The target is TusB from Gammaproteobacteria, a small subunit of the sulfurtransferase complex that relays sulfur for the modification of certain transfer RNAs. The sequence used here may be one domain of the protein.

Target sequence: MKLITLTKPLLDTTALSAICAPGDAILLRQDAVYLCLQPGLTLPVPVLALASDVQWRNIVPQTKVELIDDARWVELCASANQNLLWN

The site combines greasy and charged surface. Target residues A25, L48, E66, L67 and I68 lie in strands, R72 and L76 in helices, and M1, P22, G23, L43, P44, V45, P46, K64 and V65 in loops. A binder therefore meets a hydrophobic patch around P46 and V45, with the acidic E66 and the basic K64 and R72 close by.

The binder is a nanobody, numbered sequentially along the chain shown rather than by an antibody scheme.

Starting design: QVQLQESGGGLVQAGGSLRLSCAASGRTDSISATGWFRQAPGKEREFVAAVSRLSGSTYYADSVKGRFTISRDNAKNTVFLQMNSLKPEDTAVYYCAGAKFFSGTLGESEFDYWGKGTQVTVSS

Modelled complex:
């Protein structure tokens, strides 16, 4: 599994989708959690958001994403075959 | 593709317990969550429980909370539904379902792969 982390609210869905493979996951962190306010967000792999970043920013998600806590974030990073930070 | 095979159904008296198993085979790396739905005769199929591979979160219908427990066998492609304190209204065909892109939404349309179902009958 490749864990693809976004930290900015800017998204080129075509470019991001090109690097996704079955079994990969996208994690929204920091300001990227503002993407949860886009109700039409569609990506070819499951999308997660860090709960602490969402809560800190008082975001009520308008799109379907699963929230994970910091402990689960560490577990996913440790178990992933590749960790990729997407600018 | 993905195949899902349920097992463990049967006849049990009210107050009893059953454990359902769902074994997945094929492209199992494409499954991000596994869940259970059930359909009683003459009724629509309804959500029962699900577990997310990525978040680790478990989800339950209100009607089964505290009685049913969903779990995933680590490193194996098997999900279990432990059903305790069974009631006659739990009588249904139980279907295992798998989602490619699970987002935490629990409707049938979220799930892409379906088993054939296993009958659970709770008497008296």
């Amino acid at each position: 599994m490749k864990l693809i982390t976004l930290t900015k609210p800017l998204l080129d869905t075509t470019a991001l989708s090109a690097i996704c493979a079955p079994g990969d996951a996208i994690l929204l962190r920091q300001d990227a959690v503002y993407l949860c306010l886009q109700p039409g967000l569609t990506l070819p792999v499951p999308v997660l958001a860090l709960a602490s970043d969402v809560q800190w920013r008082n975001i009520v998600p308008q799109t379907k994403v699963e929230l994970i806590d910091d402990a689960r974030w560490v577990e996913l990073c440790a178990s992933a075959n590749q960790n990729l930070l997407w600018n | 593709q993905v195949q899902l095979q349920e097992s463990g159904g049967g006849l049990v008296q009210a107050g009893g317990s059953l454990r359902l198993s769902c074994a997945a085979s094929g492209r199992t790396d494409s499954i991000s969550a596994t869940g259970w739905f059930r359909q009683a005769p003459g009724k629509e199929r309804e959500f029962v429980a699900a577990v997310s591979r990525l978040s680790g979160s478990t989800y339950y219908a209100d009607s089964v909370k505290g009685r049913f427990t969903i779990s995933r066998d680590n490193a194996k492609n098997t999900v279990f539904l432990q059903m305790n304190s069974l009631k006659p209204e739990d009588t249904a065909v139980y279907y295992c379902a798998g989602a490619k892109f699970f987002s935490g939404t629990l409707g049938e349309s979220e799930f892409d792969y379906w088993g054939k179902g296993t009958q659970v009958t709770v008497s008296s």

In its modelled pose, CDR2 does much of the work. The side chains of S52, S55 and Y59 hydrogen-bond to target E66, the backbones of R53 and L54 hydrogen-bond to target R72, and L54 also fills a pocket formed by A25, P46 and L48. From CDR1, S32 rests on P46. From CDR3, F101 covers P44, V45 and P46, F102 lies against E66, and S103 against K64. Structures and outcomes alike are computed predictions; nothing here has been measured in a laboratory.

The first variant carries R53E/Y59N, both in CDR2, and is predicted to bind worse than the template. In the template, R53 reaches target R72 through its backbone, while the side chain of Y59 hydrogen-bonds to E66. The variant has no dependable modelled pose, so the fate of those contacts is unknown. R53E swaps a positive charge for a negative one, but with both E66 and R72 nearby, charge alone doesn't settle the cause. The template stays as it was.

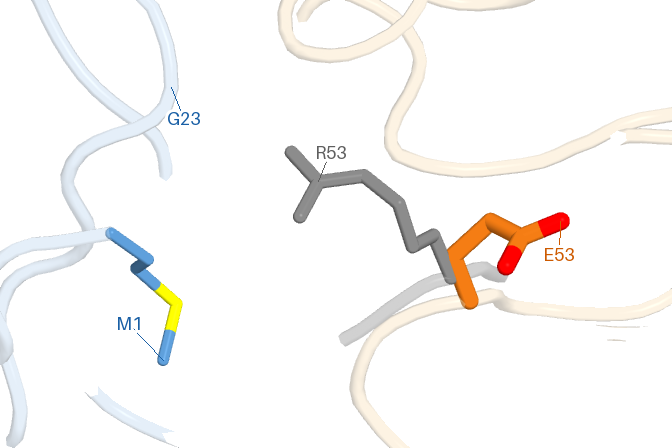
R53E in close-up, with the old side chain in gray, the new one in orange and target residues M1 and G23 in blue. Only one of the repeated predictions is pictured each time, with dashes for its possible hydrogen bonds; the text follows the consensus of the predictions, so the two can differ.

Next comes Y59F/T105L, pairing a CDR2 replacement with one in CDR3. It ranks about level with the template. Y59F removes only a hydroxyl, and with it the hydrogen bond to target E66; F59 finds no lasting contact of its own. T105 merely grazes K64, and L105 does no better. The likely reading is that this hydrogen bond adds little to the predicted binding, at least in this pair. Neither replacement is kept.

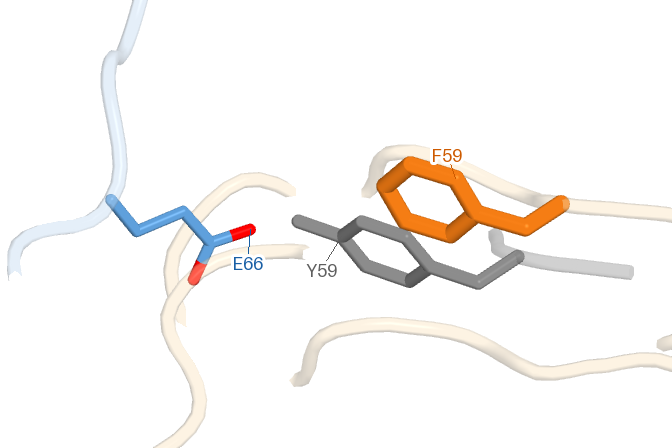
Y59F beside target residue E66.

The variant S55D/F102P ranks far worse in silico. S55, in CDR2, both hydrogen-bonds to target E66 and nestles against it, and F102, in CDR3, covers the same residue. No trustworthy pose emerges for the variant. Placing an acidic D55 where S55 met the acidic E66 probably causes repulsion, though the pair can't show how much of the loss belongs to F102P. The template is unchanged.

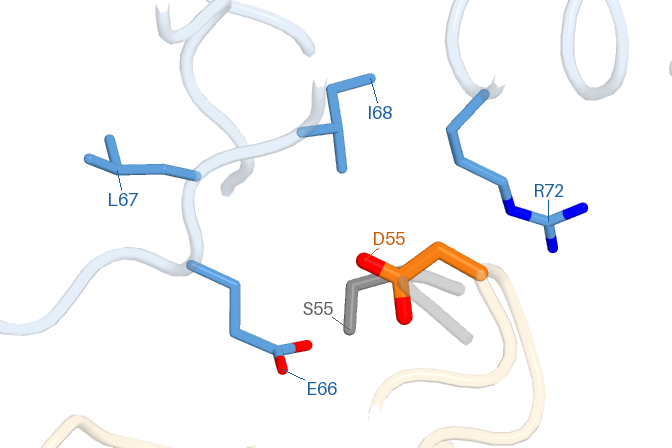
S55D laid onto the earlier design's pose, near target residues E66, L67, I68 and R72.

F102M/G104Q changes two CDR3 positions and leaves the predicted binding about the same. M102 still lies against target E66, as F102 did, and Q104 gains a contact with T63 where G104 only brushed E66. Elsewhere, Y59 loses its hydrogen bond to E66 and S103 its contact with K64. These gains and losses plausibly offset one another. The template carries on without either replacement.

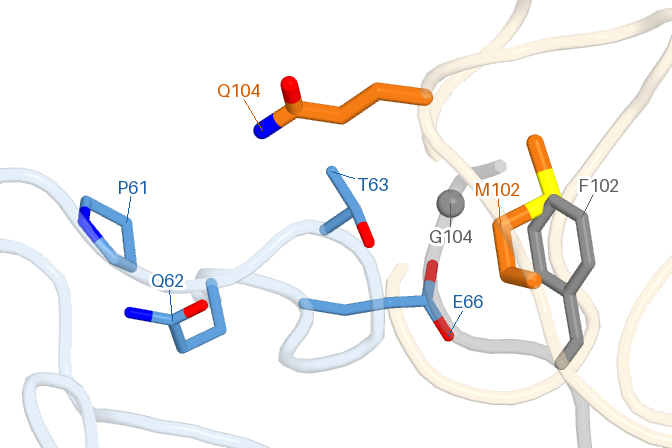
F102M and G104Q with target residues P61, Q62, T63 and E66.

D29M is a single replacement in CDR1, and the modelled interaction is neither clearly stronger nor weaker. D29 sits at the margin of the interface, just reaching target P22 and G23. M29 settles more firmly on G23, yet the prediction hardly moves. Perhaps a little extra hydrophobic contact at this edge counts for little. D29 remains in the template.

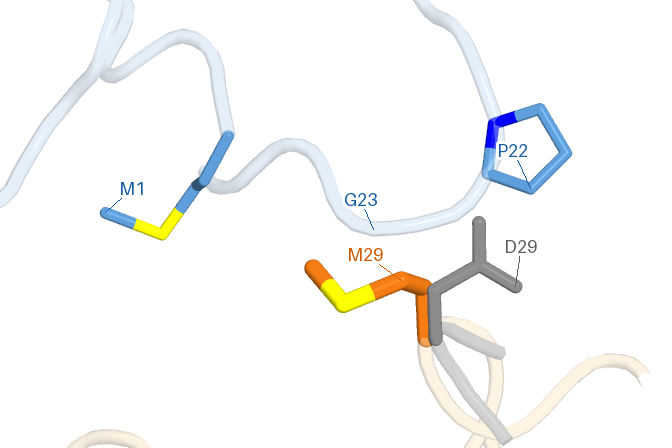
D29M near target residues M1, P22 and G23.

G56A, another single replacement, is in CDR2 and is predicted to bind better than the template. G56 has no side chain and only skims target R72; A56 adds a methyl group that rests against it. Since nothing else changes, the gain belongs to this replacement, and the small added contact is a reasonable explanation. A56 is carried forward.

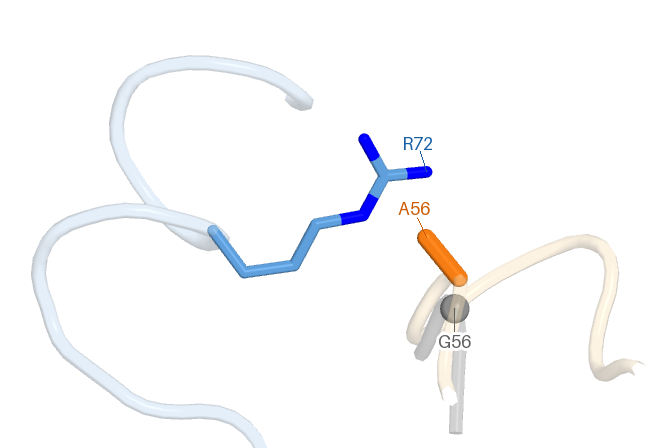
G56A against target residue R72.

S57K/F101L joins a CDR2 replacement to one in CDR3, and it outperforms the template by a large margin in silico. S57 had only a marginal contact with target E66, whereas the side chain of K57 hydrogen-bonds to the backbone of L67. F101 covered P44, V45 and P46 and made a backbone hydrogen bond to K64; L101 keeps only V45 and P46. The longer, polar lysine probably helps by reaching a new partner, but the pair doesn't separate its effect from that of the leucine. Both replacements enter the template.

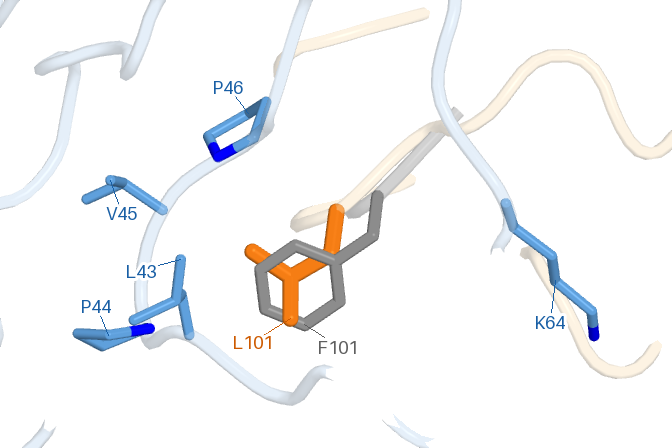
F101L among target residues L43, P44, V45, P46 and K64.

With Y59F/L101G, the predicted binding is strongly diminished. F59 loses the hydrogen bond to target E66. G101 gives up the contacts of L101 with V45 and P46, and gains only a backbone hydrogen bond to K64. Other contacts go too: S32 leaves P46, L54 leaves A25, and D29 trades its backbone-to-backbone hydrogen bond with G23 for simple contact. Losing a hydrophobic side chain over a hydrophobic patch is the likelier culprit, since Y59F was tolerated in an earlier pair, but this variant doesn't isolate it. The template keeps Y59 and L101.

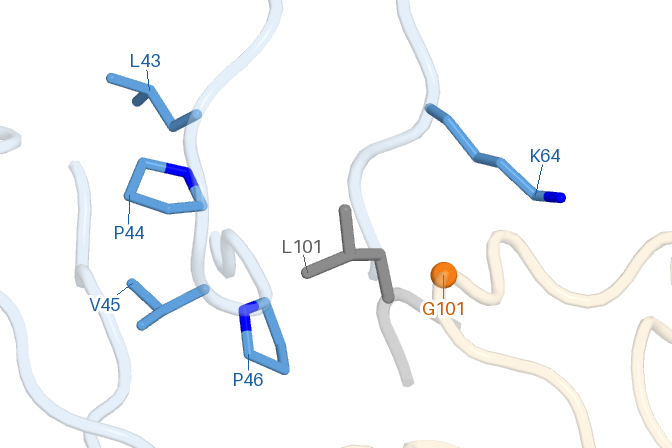
L101G among target residues L43, P44, V45, P46 and K64.

S55G/F102M is also far worse by prediction. G55 can't make the side-chain hydrogen bond that S55 gives target E66, and it only skims E66, I68 and R72. M102 likewise has just light contact with K64, V65 and E66. The backbone of R53 loses R72, L54 loses A25, and D29 swaps its hydrogen bond with G23 for looser contact. Removing the serine's polar group probably hurts, although F102M may share the blame. Neither replacement is adopted.

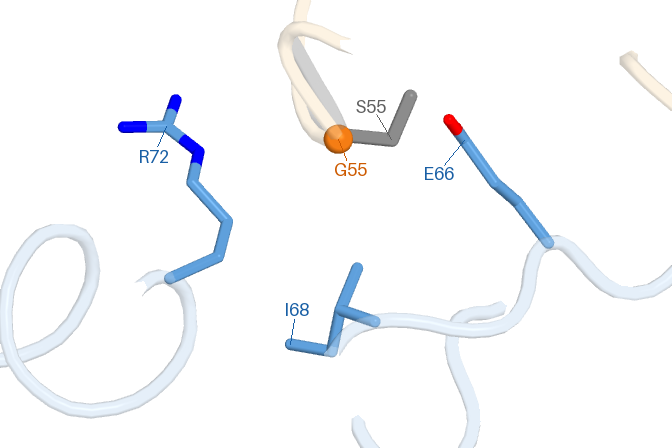
S55G near target residues E66, I68 and R72.

D29Y, tested alone in CDR1, ranks on a par with the template. D29 touches target P22 and shares a backbone-to-backbone hydrogen bond with G23; Y29 keeps the first contact and loses the second. The aromatic ring may make up for the missing bond, but the contacts alone can't confirm that. D29 stays.

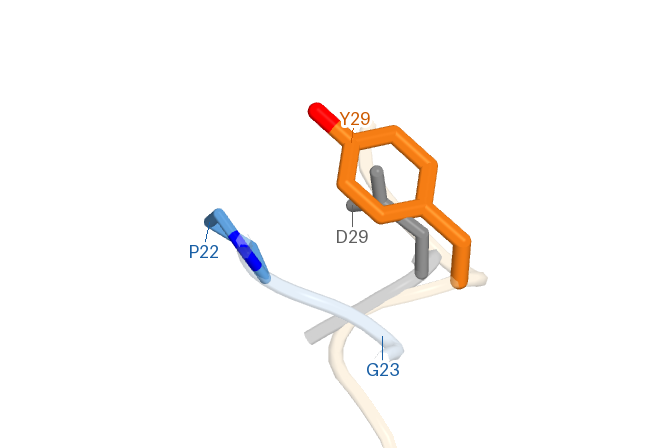
D29Y beside target residues P22 and G23.

Y59H/S103G spans CDR2 and CDR3, and the modelled interaction gets stronger. On paper the variant loses contacts: H59 has no lasting hold on the target where Y59 hydrogen-bonded to E66, and G103 only grazes K64, V65 and E66 where S103 rested on K64. The listed contacts don't explain the gain, nor can it be assigned to one replacement. Both H59 and G103 join the template.

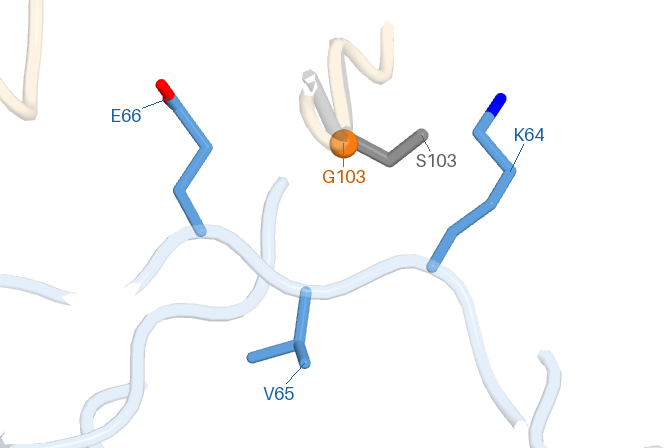
S103G with target residues K64, V65 and E66.

S52N/S55Y alters two CDR2 serines, and the variant is predicted to bind far worse. Both serines hydrogen-bond to target E66 in the template, and S55 also lies against it. The prediction offers no reliable pose for the variant. Both new side chains are larger, Y55 much more so, and crowding around E66 is a plausible cause, but the two effects can't be separated. Both serines stay.

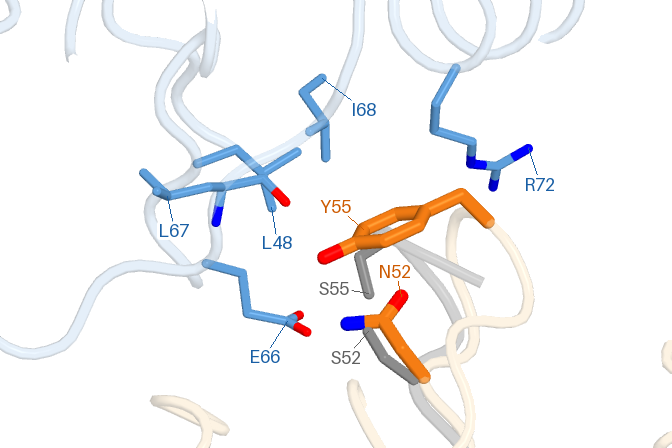
S55Y and S52N laid onto the earlier design's pose, near target residues L48, E66, L67, I68 and R72.

L54F/G104F brings in two aromatic side chains, one in CDR2 and one in CDR3, and greatly underperforms the template in silico. Yet F54 keeps every contact of L54, with target A25, P46, L48 and the backbone hydrogen bond to R72, and adds M1. F104 gains T63 and V65 besides E66. The contacts therefore don't account for the drop; strain from fitting in two bulky rings is possible but not shown. The template retains L54 and G104.

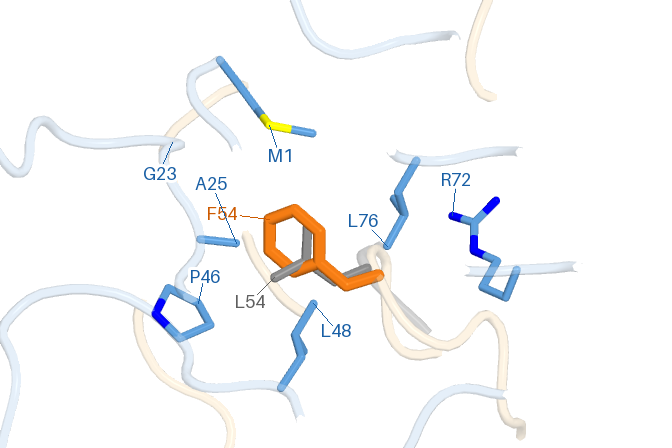
L54F among target residues M1, G23, A25, P46, L48, R72 and L76.

R53K/K100R exchanges one basic residue for another at each of two positions, and the predicted binding barely shifts. K53 keeps the backbone hydrogen bond to target R72, and R100 meets P46 as lightly as K100 did. Conserved charge, with no change in contacts, fits the flat result. The template keeps R53 and K100.

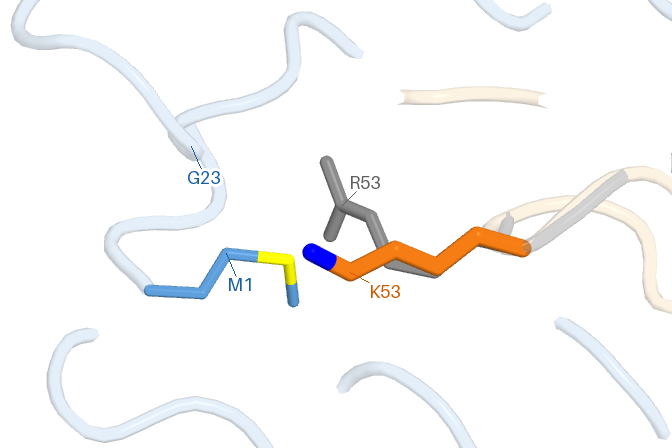
R53K near target residues M1 and G23.

S55N/F102W, in CDR2 and CDR3, ranks far worse than the template. W102 still covers target E66, but N55 abandons that residue, hydrogen-bonding to the backbone of L67 and leaning on I68 instead. Meanwhile K57 loses its own hydrogen bond to the L67 backbone, R53 its backbone bond to R72, and A56 its contact with R72. The larger N55 may displace neighbors, though W102 could contribute. Neither is retained.

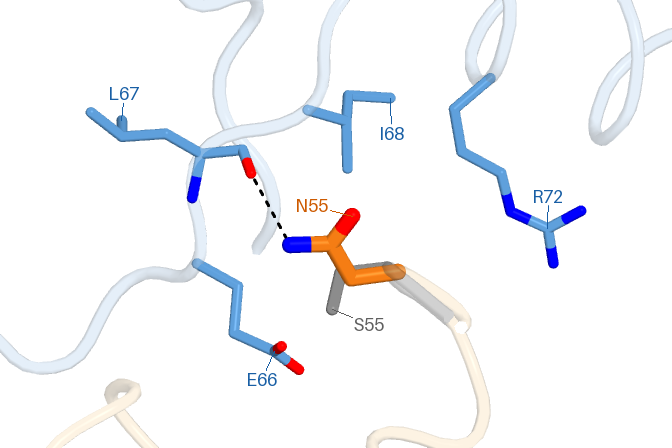
S55N near target residues E66, L67, I68 and R72.

D29I/F102K pairs a CDR1 replacement with one in CDR3, and it sharply weakens the modelled interaction. D29 holds target P22 and G23 in the template, and F102 covers E66. The variant yields no pose worth trusting. A lysine near the acidic E66 might be expected to help, so simple charge attraction doesn't explain the result, and the pair leaves the cause open. The template is unaltered.

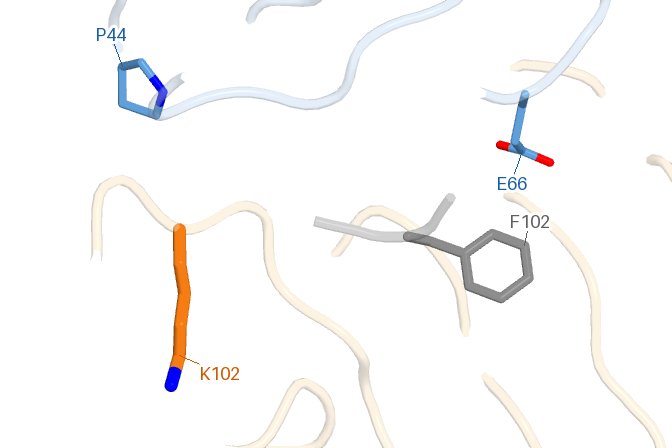
F102K laid onto the earlier design's pose, near target residues P44 and E66.

G103M stands alone in CDR3 and is predicted to bind worse. G103 only brushes target K64, V65 and E66, while M103 sits squarely on K64. That contact comes with a loss, because binder E110 no longer forms its salt bridge with K64. Most likely, the bulkier, uncharged methionine gets in the way of a favorable charge pairing. G103 remains.

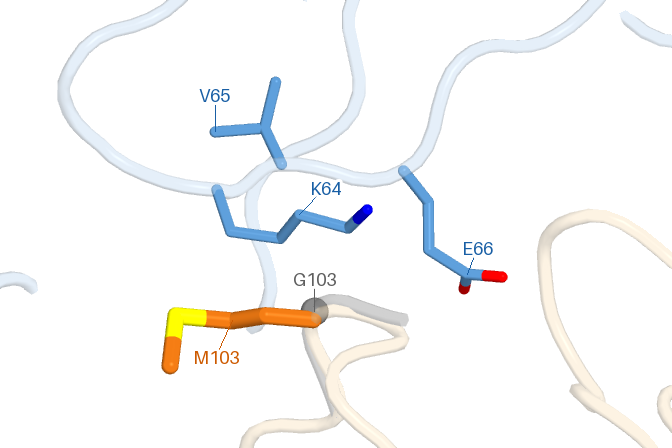
G103M with target residues K64, V65 and E66.

L54I/L101Y changes two hydrophobic anchors, one in CDR2 and one in CDR3, and ranks far worse in silico. I54 keeps target L48 and the backbone hydrogen bond to R72 and gains L76, but loses A25 and P46. Y101 touches P44 and V45 and no longer P46. The backbone bonds from D29 to G23 and from R53 to R72 disappear, as does the contact of A56 with R72. The changed side-chain shapes probably fit this patch less well, with no way to apportion the damage. Both leucines stay.

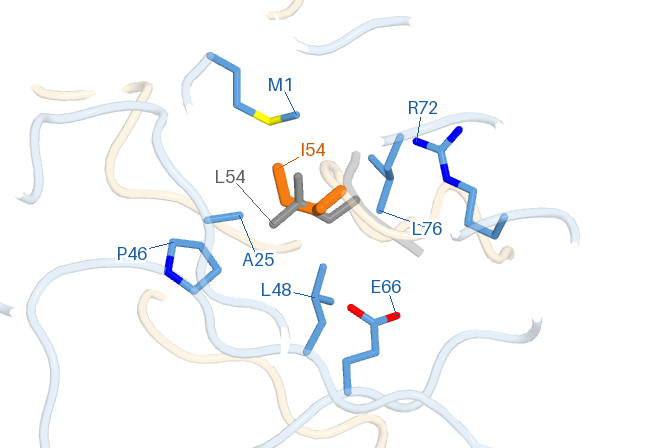
L54I among target residues M1, A25, P46, L48, E66, R72 and L76.

The overall best is thus the template that carries G56A, S57K, F101L, Y59H and S103G together, and it is predicted to bind far better than the starting design.

Final design: QVQLQESGGGLVQAGGSLRLSCAASGRTDSISATGWFRQAPGKEREFVAAVSRLSAKTHYADSVKGRFTISRDNAKNTVFLQMNSLKPEDTAVYYCAGAKLFGGTLGESEFDYWGKGTQVTVSS

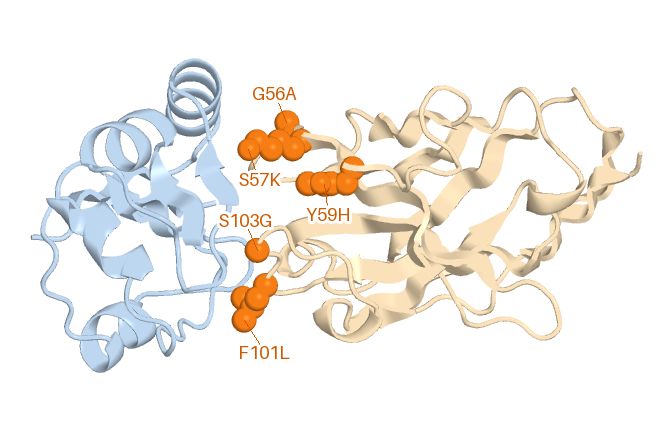
The whole final complex, with the target in pale blue, the binder in pale orange and the side chains that differ from the start as orange spheres.

What does this target want from a binder? The predictions favor a compact, hydrophobic side chain over the patch of A25, V45, P46 and L48. Leucine at 54 and 101 fills that role; the alternatives tried there in the later template, F and I at 54 and G and Y at 101, all came in pairs that ranked far worse.

Around target E66, they favor small hydroxyl side chains at S52 and S55. D, G, Y and N at 55 all coincided with large losses, though always beside a second replacement. F102 is best left alone: M was tolerated in one pair but not in another, and P, W and K appeared only in poor ones. Position 59 is more forgiving, since its hydrogen bond to E66 can be lost without a predicted penalty.

Near R72, alanine at 56 is the clearest small gain, because it was tested alone. Position 53 accepts either basic residue, while the pair containing E ranked worse. Lysine at 57, reaching the backbone of L67, came with a large gain shared with F101L.

By K64, the models favor keeping 103 small so that E110 can hold its salt bridge; methionine there, tested alone, was worse. At the edge, position 29 tolerates M or Y without benefit. Above all, more contact is not always better: bulk that adds contacts can still go with weaker predicted binding.